# Side-chain changes in a minibinder for a peptidase M41 domain-containing protein

The target is a peptidase M41 domain-containing protein from Gammaproteobacteria.

Target sequence: MLRTQHIVQCSPASINELNKHIAFHEAGHVTAIYIRNKQQQLPPVFFQITINKSRQKDFPFFARVEGGRLIENLPVAEIENKHFDTALEKQPLKHAYEADVINLLAGGLAEAKFVALRDDEIFNPYLVNINALKNYGGHSDLEQANRYLEYFISNIAERELKIQSLFEQTFQFIEEPKNWKCIEHFANYLLKNGQSTISCEEASTVLEQFLVT

Starting binder sequence: MSEYEKIFYEALDEGDLEKALYALIDIAESGEMDIILSVVEDFVDKFSDEIDQDFLENLYRYFRIVKKEKGSDGVDEVIDYVEEQIKALDEENN

Here is the predicted structure of the unmutated complex.
Amino acid sequence: MLRTQHIVQCSPASINELNKHIAFHEAGHVTAIYIRNKQQQLPPVFFQITINKSRQKDFPFFARVEGGRLIENLPVAEIENKHFDTALEKQPLKHAYEADVINLLAGGLAEAKFVALRDDEIFNPYLVNINALKNYGGHSDLEQANRYLEYFISNIAERELKIQSLFEQTFQFIEEPKNWKCIEHFANYLLKNGQSTISCEEASTVLEQFLVT
Amino acid sequence: MSEYEKIFYEALDEGDLEKALYALIDIAESGEMDIILSVVEDFVDKFSDEIDQDFLENLYRYFRIVKKEKGSDGVDEVIDYVEEQIKALDEENN
Repeated sequence: MLRTQHIVQCSPASINELNKHIAFHEAGHVTAIYIRNKQQQLPPVFFQITINKSRQKDFPFFARVEGGRLIENLPVAEIENKHFDTALEKQPLKHAYEADVINLLAGGLAEAKFVALRDDEIFNPYLVNINALKNYGGHSDLEQANRYLEYFISNIAERELKIQSLFEQTFQFIEEPKNWKCIEHFANYLLKNGQSTISCEEASTVLEQFLVT
Repeated sequence: MSEYEKIFYEALDEGDLEKALYALIDIAESGEMDIILSVVEDFVDKFSDEIDQDFLENLYRYFRIVKKEKGSDGVDEVIDYVEEQIKALDEENN
């Protein structure tokens, strides 16, 4: 037998596991961008998924979601926000940047839930805090989430409370069984797909197949 | 001296990132944890102009998986080293 299913001799088992982590991470982003934004009655946004087949300089980077932001230009949005006089006038922009932050946090949280379920553990907000997202591919997502809030919230303590609140909302989205099934389905689609790019239209079609009430 | 270590340093001399990366993975999978930190340090140093934050974050996630699946001592130092490189790259870009 040239190779076994066990990682005894020269198995790529840890690389295969990394690809699953990446697939769930990106599926978390995609499902939040499409499903959660729709649930929140937010306008649709363009996104795509790039699947790298580990060619030249790519570490076995499997997939990455590009786009999917309601706010395309943070400096411009900041200027617009400063021209509003009331909280009511600011609410649509606030709704948009909060959604974009939640969608950034969804990647790491989906990956964290995948790991918890693989290990036969309960997905628990007391065990998975916001700093733990760095362990689940969320380092750059967290930095961008904090950058978002820096544009709209000047008080540091207020930003910390806000990102914790958005983290909790993201956690609730991931925990909802219907949403999690969409995430699992899409992650499995990514792992089996041989394409180099998945368009927003294709991703939406795949997700809609599993939207059953 | 393992064959994986030999292949790794040959790949560094050749400037072959992919070959070096897969040799590094072979070293980690074989459990040669006494050299793994030096190997990772030499890899990142050699290829610093070619790797970005996404690459480093995937390297970080890989070694956290190695730690969990193999329970290996010595891997904590690699994880800490890679995290420091991610932070350094963030500071350089800002």

All structures and effects described here come from computer modelling, so they are plausible predictions that no experiment has checked.

## N58→I

The first candidate, with N58→I in the binder's helix 4, is expected to be a stronger binder than the starting design. The asparagine rests against target F59, whereas isoleucine reaches target L18, I22 and F62. Binder Y62 also gains contact with target L18. A branched hydrocarbon probably suits this nonpolar patch better than an amide that needs hydrogen-bond partners. This candidate becomes the current lead.

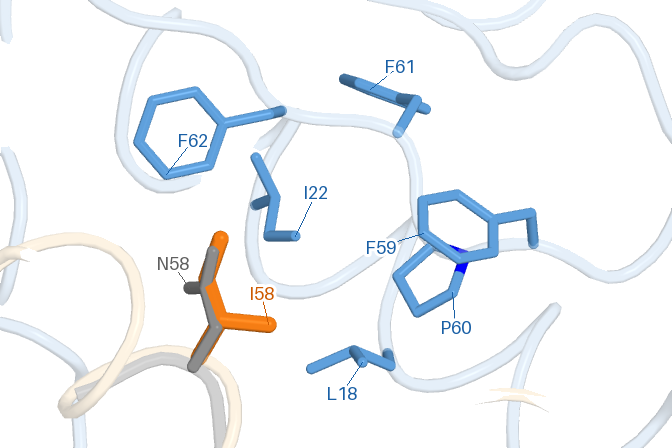
N58→I near target L18, I22, F59 and F62, with the old side chain in gray, the new one in orange and target residues in blue. In every panel, a dashed line is a polar contact in that particular model; only those that persist from model to model count as bonds in the text.

## Y22→V and R64→L

With Y22→V in helix 2 and R64→L in helix 4, the modelled interaction gets stronger. Valine gives up the tyrosine's hydrogen bond to target S54, keeps its contacts with target Q56 and F59, and adds target D58. Leucine lies against target N135, as the arginine did.

Binder L21 now reaches target F62 and binder I25 reaches target P60, although binder D26 comes close to the similarly charged target D58. The smaller valine may let helix 2 settle against the target loop, but neither change can be credited individually. Both are carried forward in the current lead.

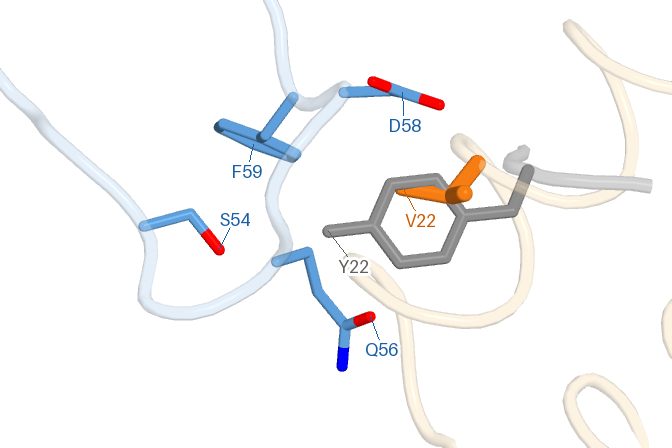
Y22→V beside target S54, Q56, D58 and F59.

## E18→M

E18→M, in helix 2, is predicted to be very damaging. The glutamate hydrogen-bonds to target S54 and lies against both that serine and target F59. Methionine retains only the F59 contact. Its side chain is a poor partner for a hydroxyl, so the lost polar link is a likely cause. The current lead keeps E18.

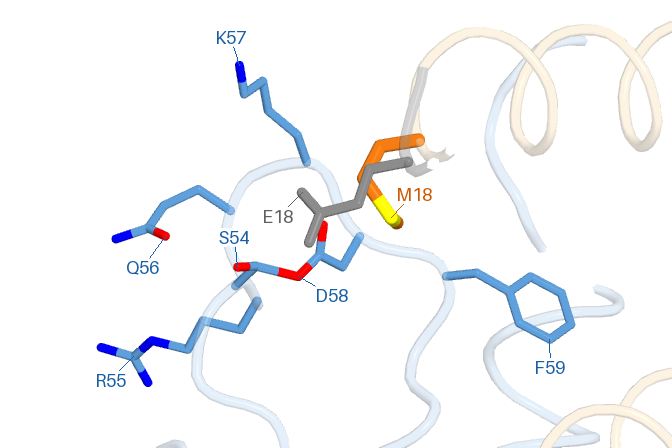
E18→M along the target loop from S54 to F59.

## Q53→K and L64→V

Combining Q53→K and L64→V, both in helix 4, gives a candidate that ranks far below the current lead. Lysine keeps the glutamine's contact with target S140 and adds a salt bridge to target E143. The shorter valine loses steady contact with the target, where leucine reached N135.

Binder D54 gains contact with target R64, but binder E57 loses its hydrogen bond to the backbone of target G138, and binder R61 leaves target Y136. These losses suggest a poorer fit along the target loop, though either change could be responsible. Neither is kept.

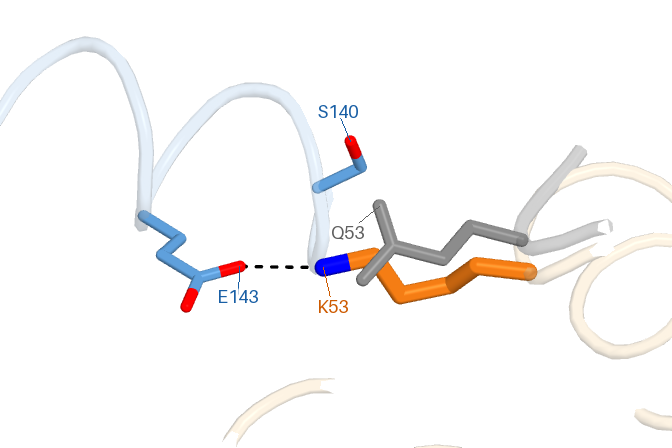
Q53→K next to target S140 and E143.

## D54→E

D54→E, in helix 4, is predicted to be tolerated, with no clear gain. Both acids form a salt bridge with target R64. The long, flexible arginine can probably accommodate either length of partner. The current lead retains D54.

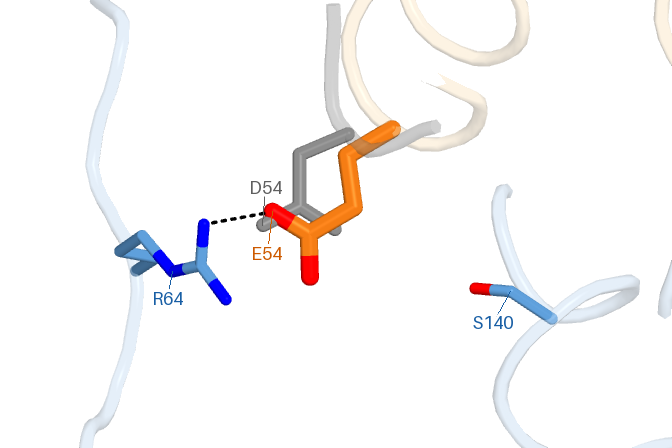
D54→E with target R64 and S140.

## E18→L

Placing leucine at position 18 of helix 2 is expected to make a weaker binder. Like methionine, it touches target F59 but loses the hydrogen bond to target S54. Binder L21 also loses target F62 and binder V22 loses target F59, while binder D54 gains contact with target R64. The glutamate may help hold the loop against helix 2, so that replacing it affects its neighbours too. The change is dropped.

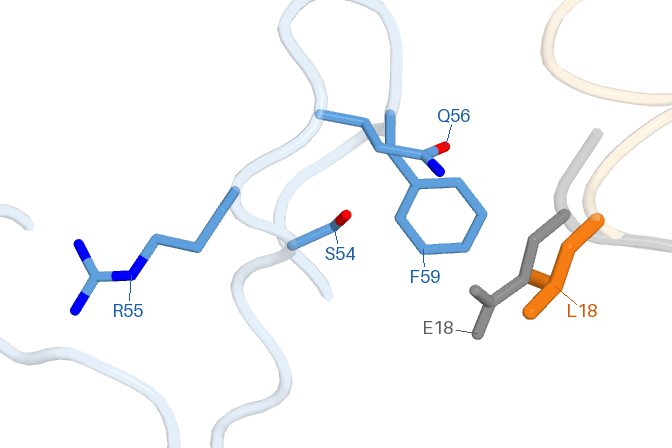
E18→L near target S54, R55, Q56 and F59.

## E57→K and I58→L

The modelled interaction gets much weaker with E57→K and I58→L, adjacent changes in helix 4. The glutamate accepts hydrogen bonds from the backbone of target G138, H139 and S140, which a lysine side chain cannot do. Lysine still touches target H139, hydrogen-bonds to target S140 and forms a salt bridge with target E143.

Leucine keeps target L18 and F62 but misses I22. Binder L21 loses target P60 and F62, and binder V22 loses target F59. Both the backbone bonds and the nonpolar fit suffer, so the blame cannot be assigned to one change. The current lead keeps E57 and I58.

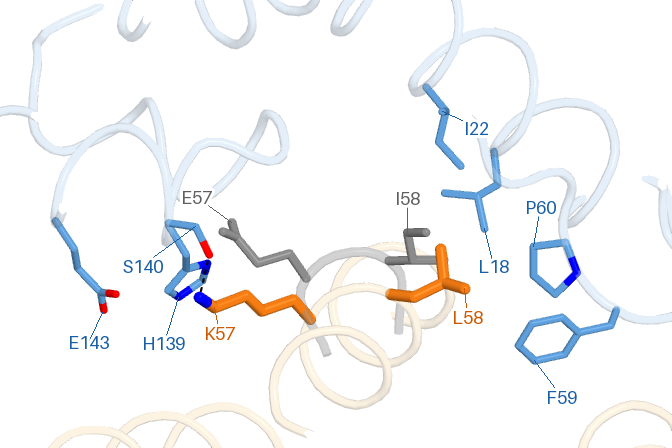
E57→K and I58→L among target L18, I22, F59, P60, H139, S140 and E143.

## K19→D

K19→D, in helix 2, leaves predicted binding essentially unchanged. The lysine only grazes target Q56, whereas aspartate hydrogen-bonds to it, and binder D54 gains contact with target R64. A bond at the edge of an interface may do little more than replace one with water. The change is not adopted.

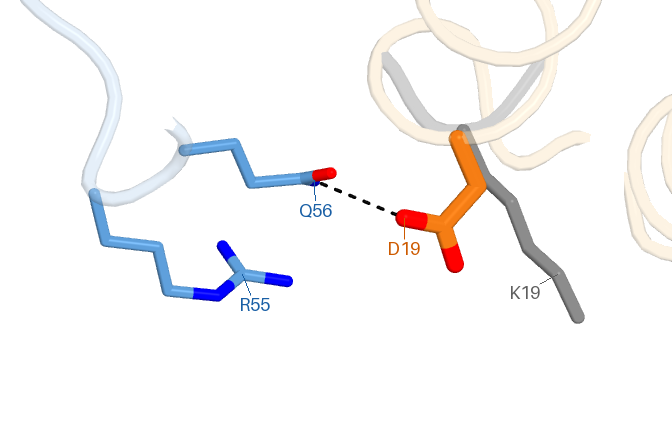
K19→D beside target R55 and Q56.

## K19→D and Y60→K

Pairing K19→D with Y60→K in helix 4 yields a candidate that ranks level with the current lead. The aspartate again bonds to target Q56. The tyrosine's hydrogen bond to target N135 is taken over by lysine, which also bonds to target H139 and the backbone of target K134. Ordering a flexible lysine and stripping away its water may offset these additions. Neither change is retained.

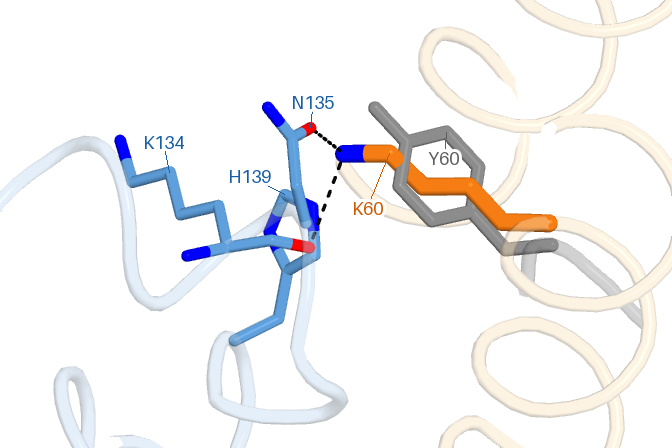
Y60→K with target K134, N135 and H139.

## K87→E

Reversing a charge in helix 5 with K87→E is predicted to be neutral. Lysine and glutamate both merely brush target H139, so this position probably contributes too little for its charge to matter. K87 stays.

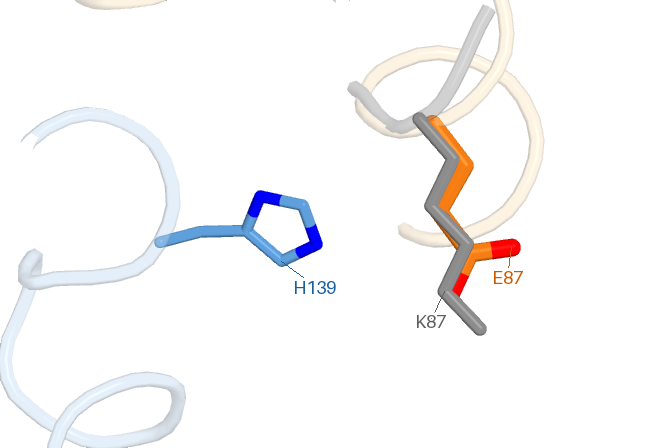
K87→E near target H139.

## L21→F

With L21→F in helix 2, the candidate is expected to bind about as well as the current lead. Phenylalanine keeps the leucine's contacts with target F59 and P60 but loses F62. Binder L17 and F55 gain target F59, and contact with target P60 passes from binder I25 to binder I58. The larger ring seems to redistribute the nonpolar contacts without improving them, and L21 is kept.

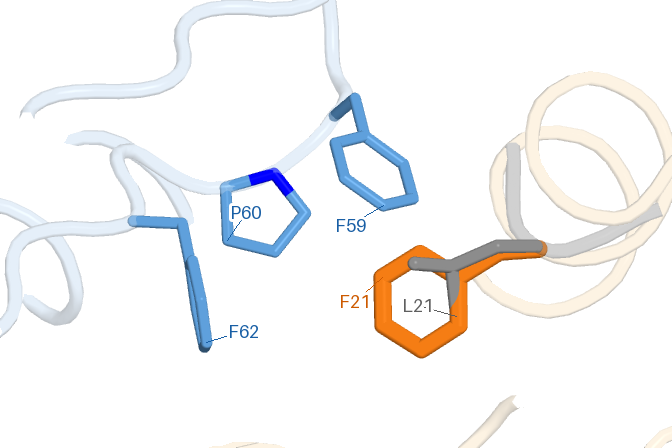
L21→F against target F59, P60 and F62.

## E18→F

E18→F, in helix 2, ranks lower than the current lead. The ring touches target Q56 and F59, but the hydrogen bond to target S54 disappears, and binder V22 loses target F59. Methionine, leucine and phenylalanine all forfeit the serine bond and all fare worse, which supports a need for a polar partner here. The contacts do not explain why methionine fares worst. E18 remains.

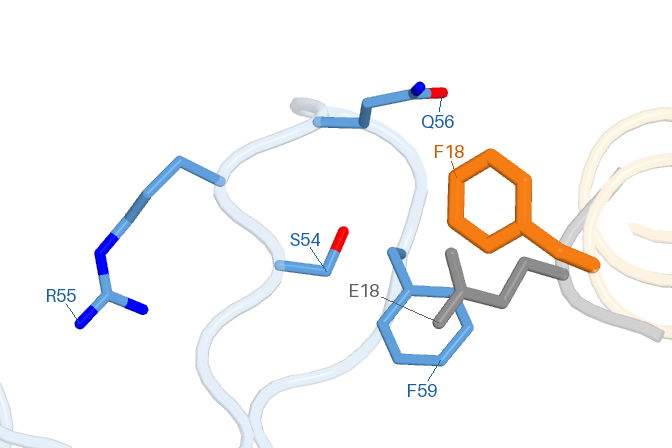
E18→F alongside target S54, R55, Q56 and F59.

## K19→D and K87→E

Together, K19→D in helix 2 and K87→E in helix 5 are predicted to be tolerated without benefit. The aspartate bonds to target Q56, while the glutamate has no lasting target contact. Making both peripheral sites acidic appears to matter no more than changing either alone, and the current lead stands.

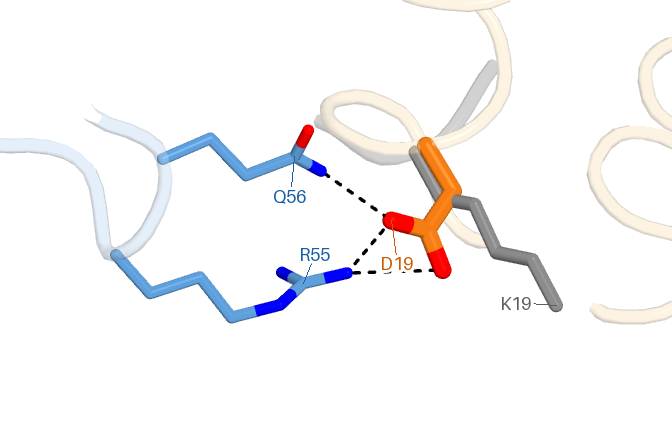
K19→D near target R55 and Q56.

## E29→S and K87→N

The modelled interaction holds about steady with E29→S in helix 2 and K87→N in helix 5. The glutamate touches target P12 and hydrogen-bonds to target S14, but the short serine scarcely reaches either. Asparagine gains a hydrogen bond to target H139, and binder D54 gains contact with target R64. The gains and losses may cancel, or all may be minor. Neither change is carried forward.

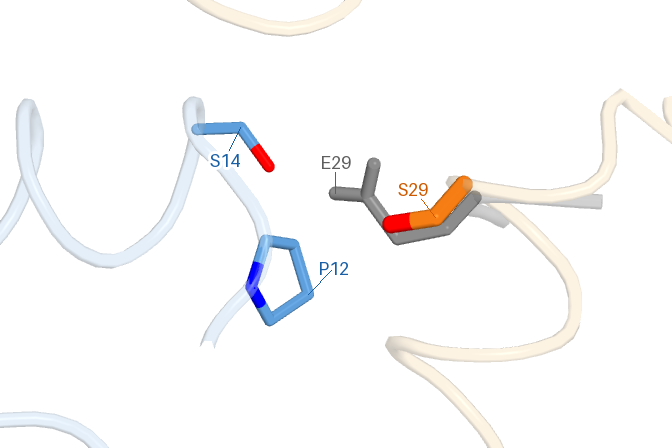
E29→S next to target P12 and S14.

## Y60→K

On its own, Y60→K in helix 4 ranks about the same as the current lead. Lysine lies against target N135, preserves the hydrogen bond to it and adds one to the backbone of target K134. The bond to target H139 seen in the earlier pairing is absent. Either tyrosine or lysine seems an adequate partner for the asparagine, and Y60 stays.

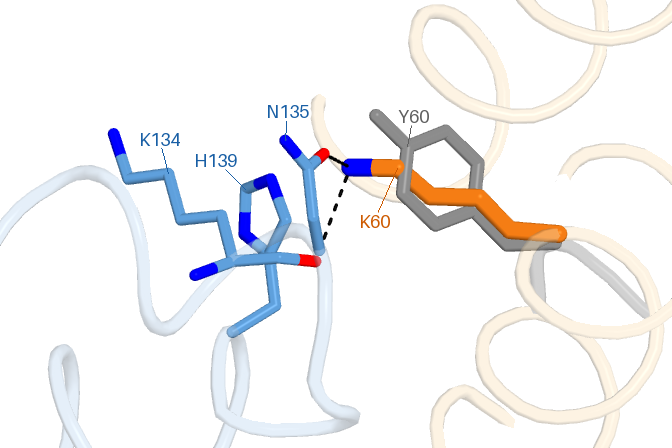
Y60→K beside target K134, N135 and H139.

## The design with N58→I, Y22→V and R64→L

The best design overall carries N58→I, Y22→V and R64→L. It ranks far above the starting design, and its interface is predicted with confidence.

Final binder sequence: MSEYEKIFYEALDEGDLEKALVALIDIAESGEMDIILSVVEDFVDKFSDEIDQDFLEILYRYFLIVKKEKGSDGVDEVIDYVEEQIKALDEENN

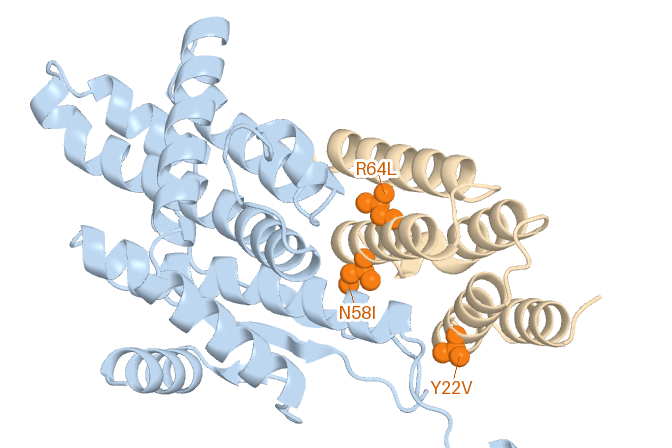
The final complex, with the target in pale blue, the binder in pale orange and side chains that differ from the start as orange spheres.

## What this target wants from a binder

The predictions favor a nonpolar centre on binder helices 2 and 4. Isoleucine at 58 fits against target L18, I22 and F62, while leucine or phenylalanine at 21 covers target F59 and P60. Valine at 22 and leucine at 64 are favored as a pair. Binder I25, Y62 and I65 extend the nonpolar surface, though they are never varied.

Around this centre, the models favor well-placed acids: E18 for target S54, and aspartate or glutamate at 54 for target R64. E57, which grips the backbone of target G138 to S140, also looks worth preserving, although it is only changed alongside I58. Binder R61 and K68 form salt bridges with target E111 and D119, but their importance is untested.

Positions 19, 60 and 87 accept the polar alternatives tried, with no predicted gain from extra hydrogen bonds. The predictions argue against nonpolar residues at 18, and against the pairs Q53→K with L64→V and E57→K with I58→L. Both pairs gain a salt bridge to target E143 while losing established contacts, and both are expected to bind much more weakly.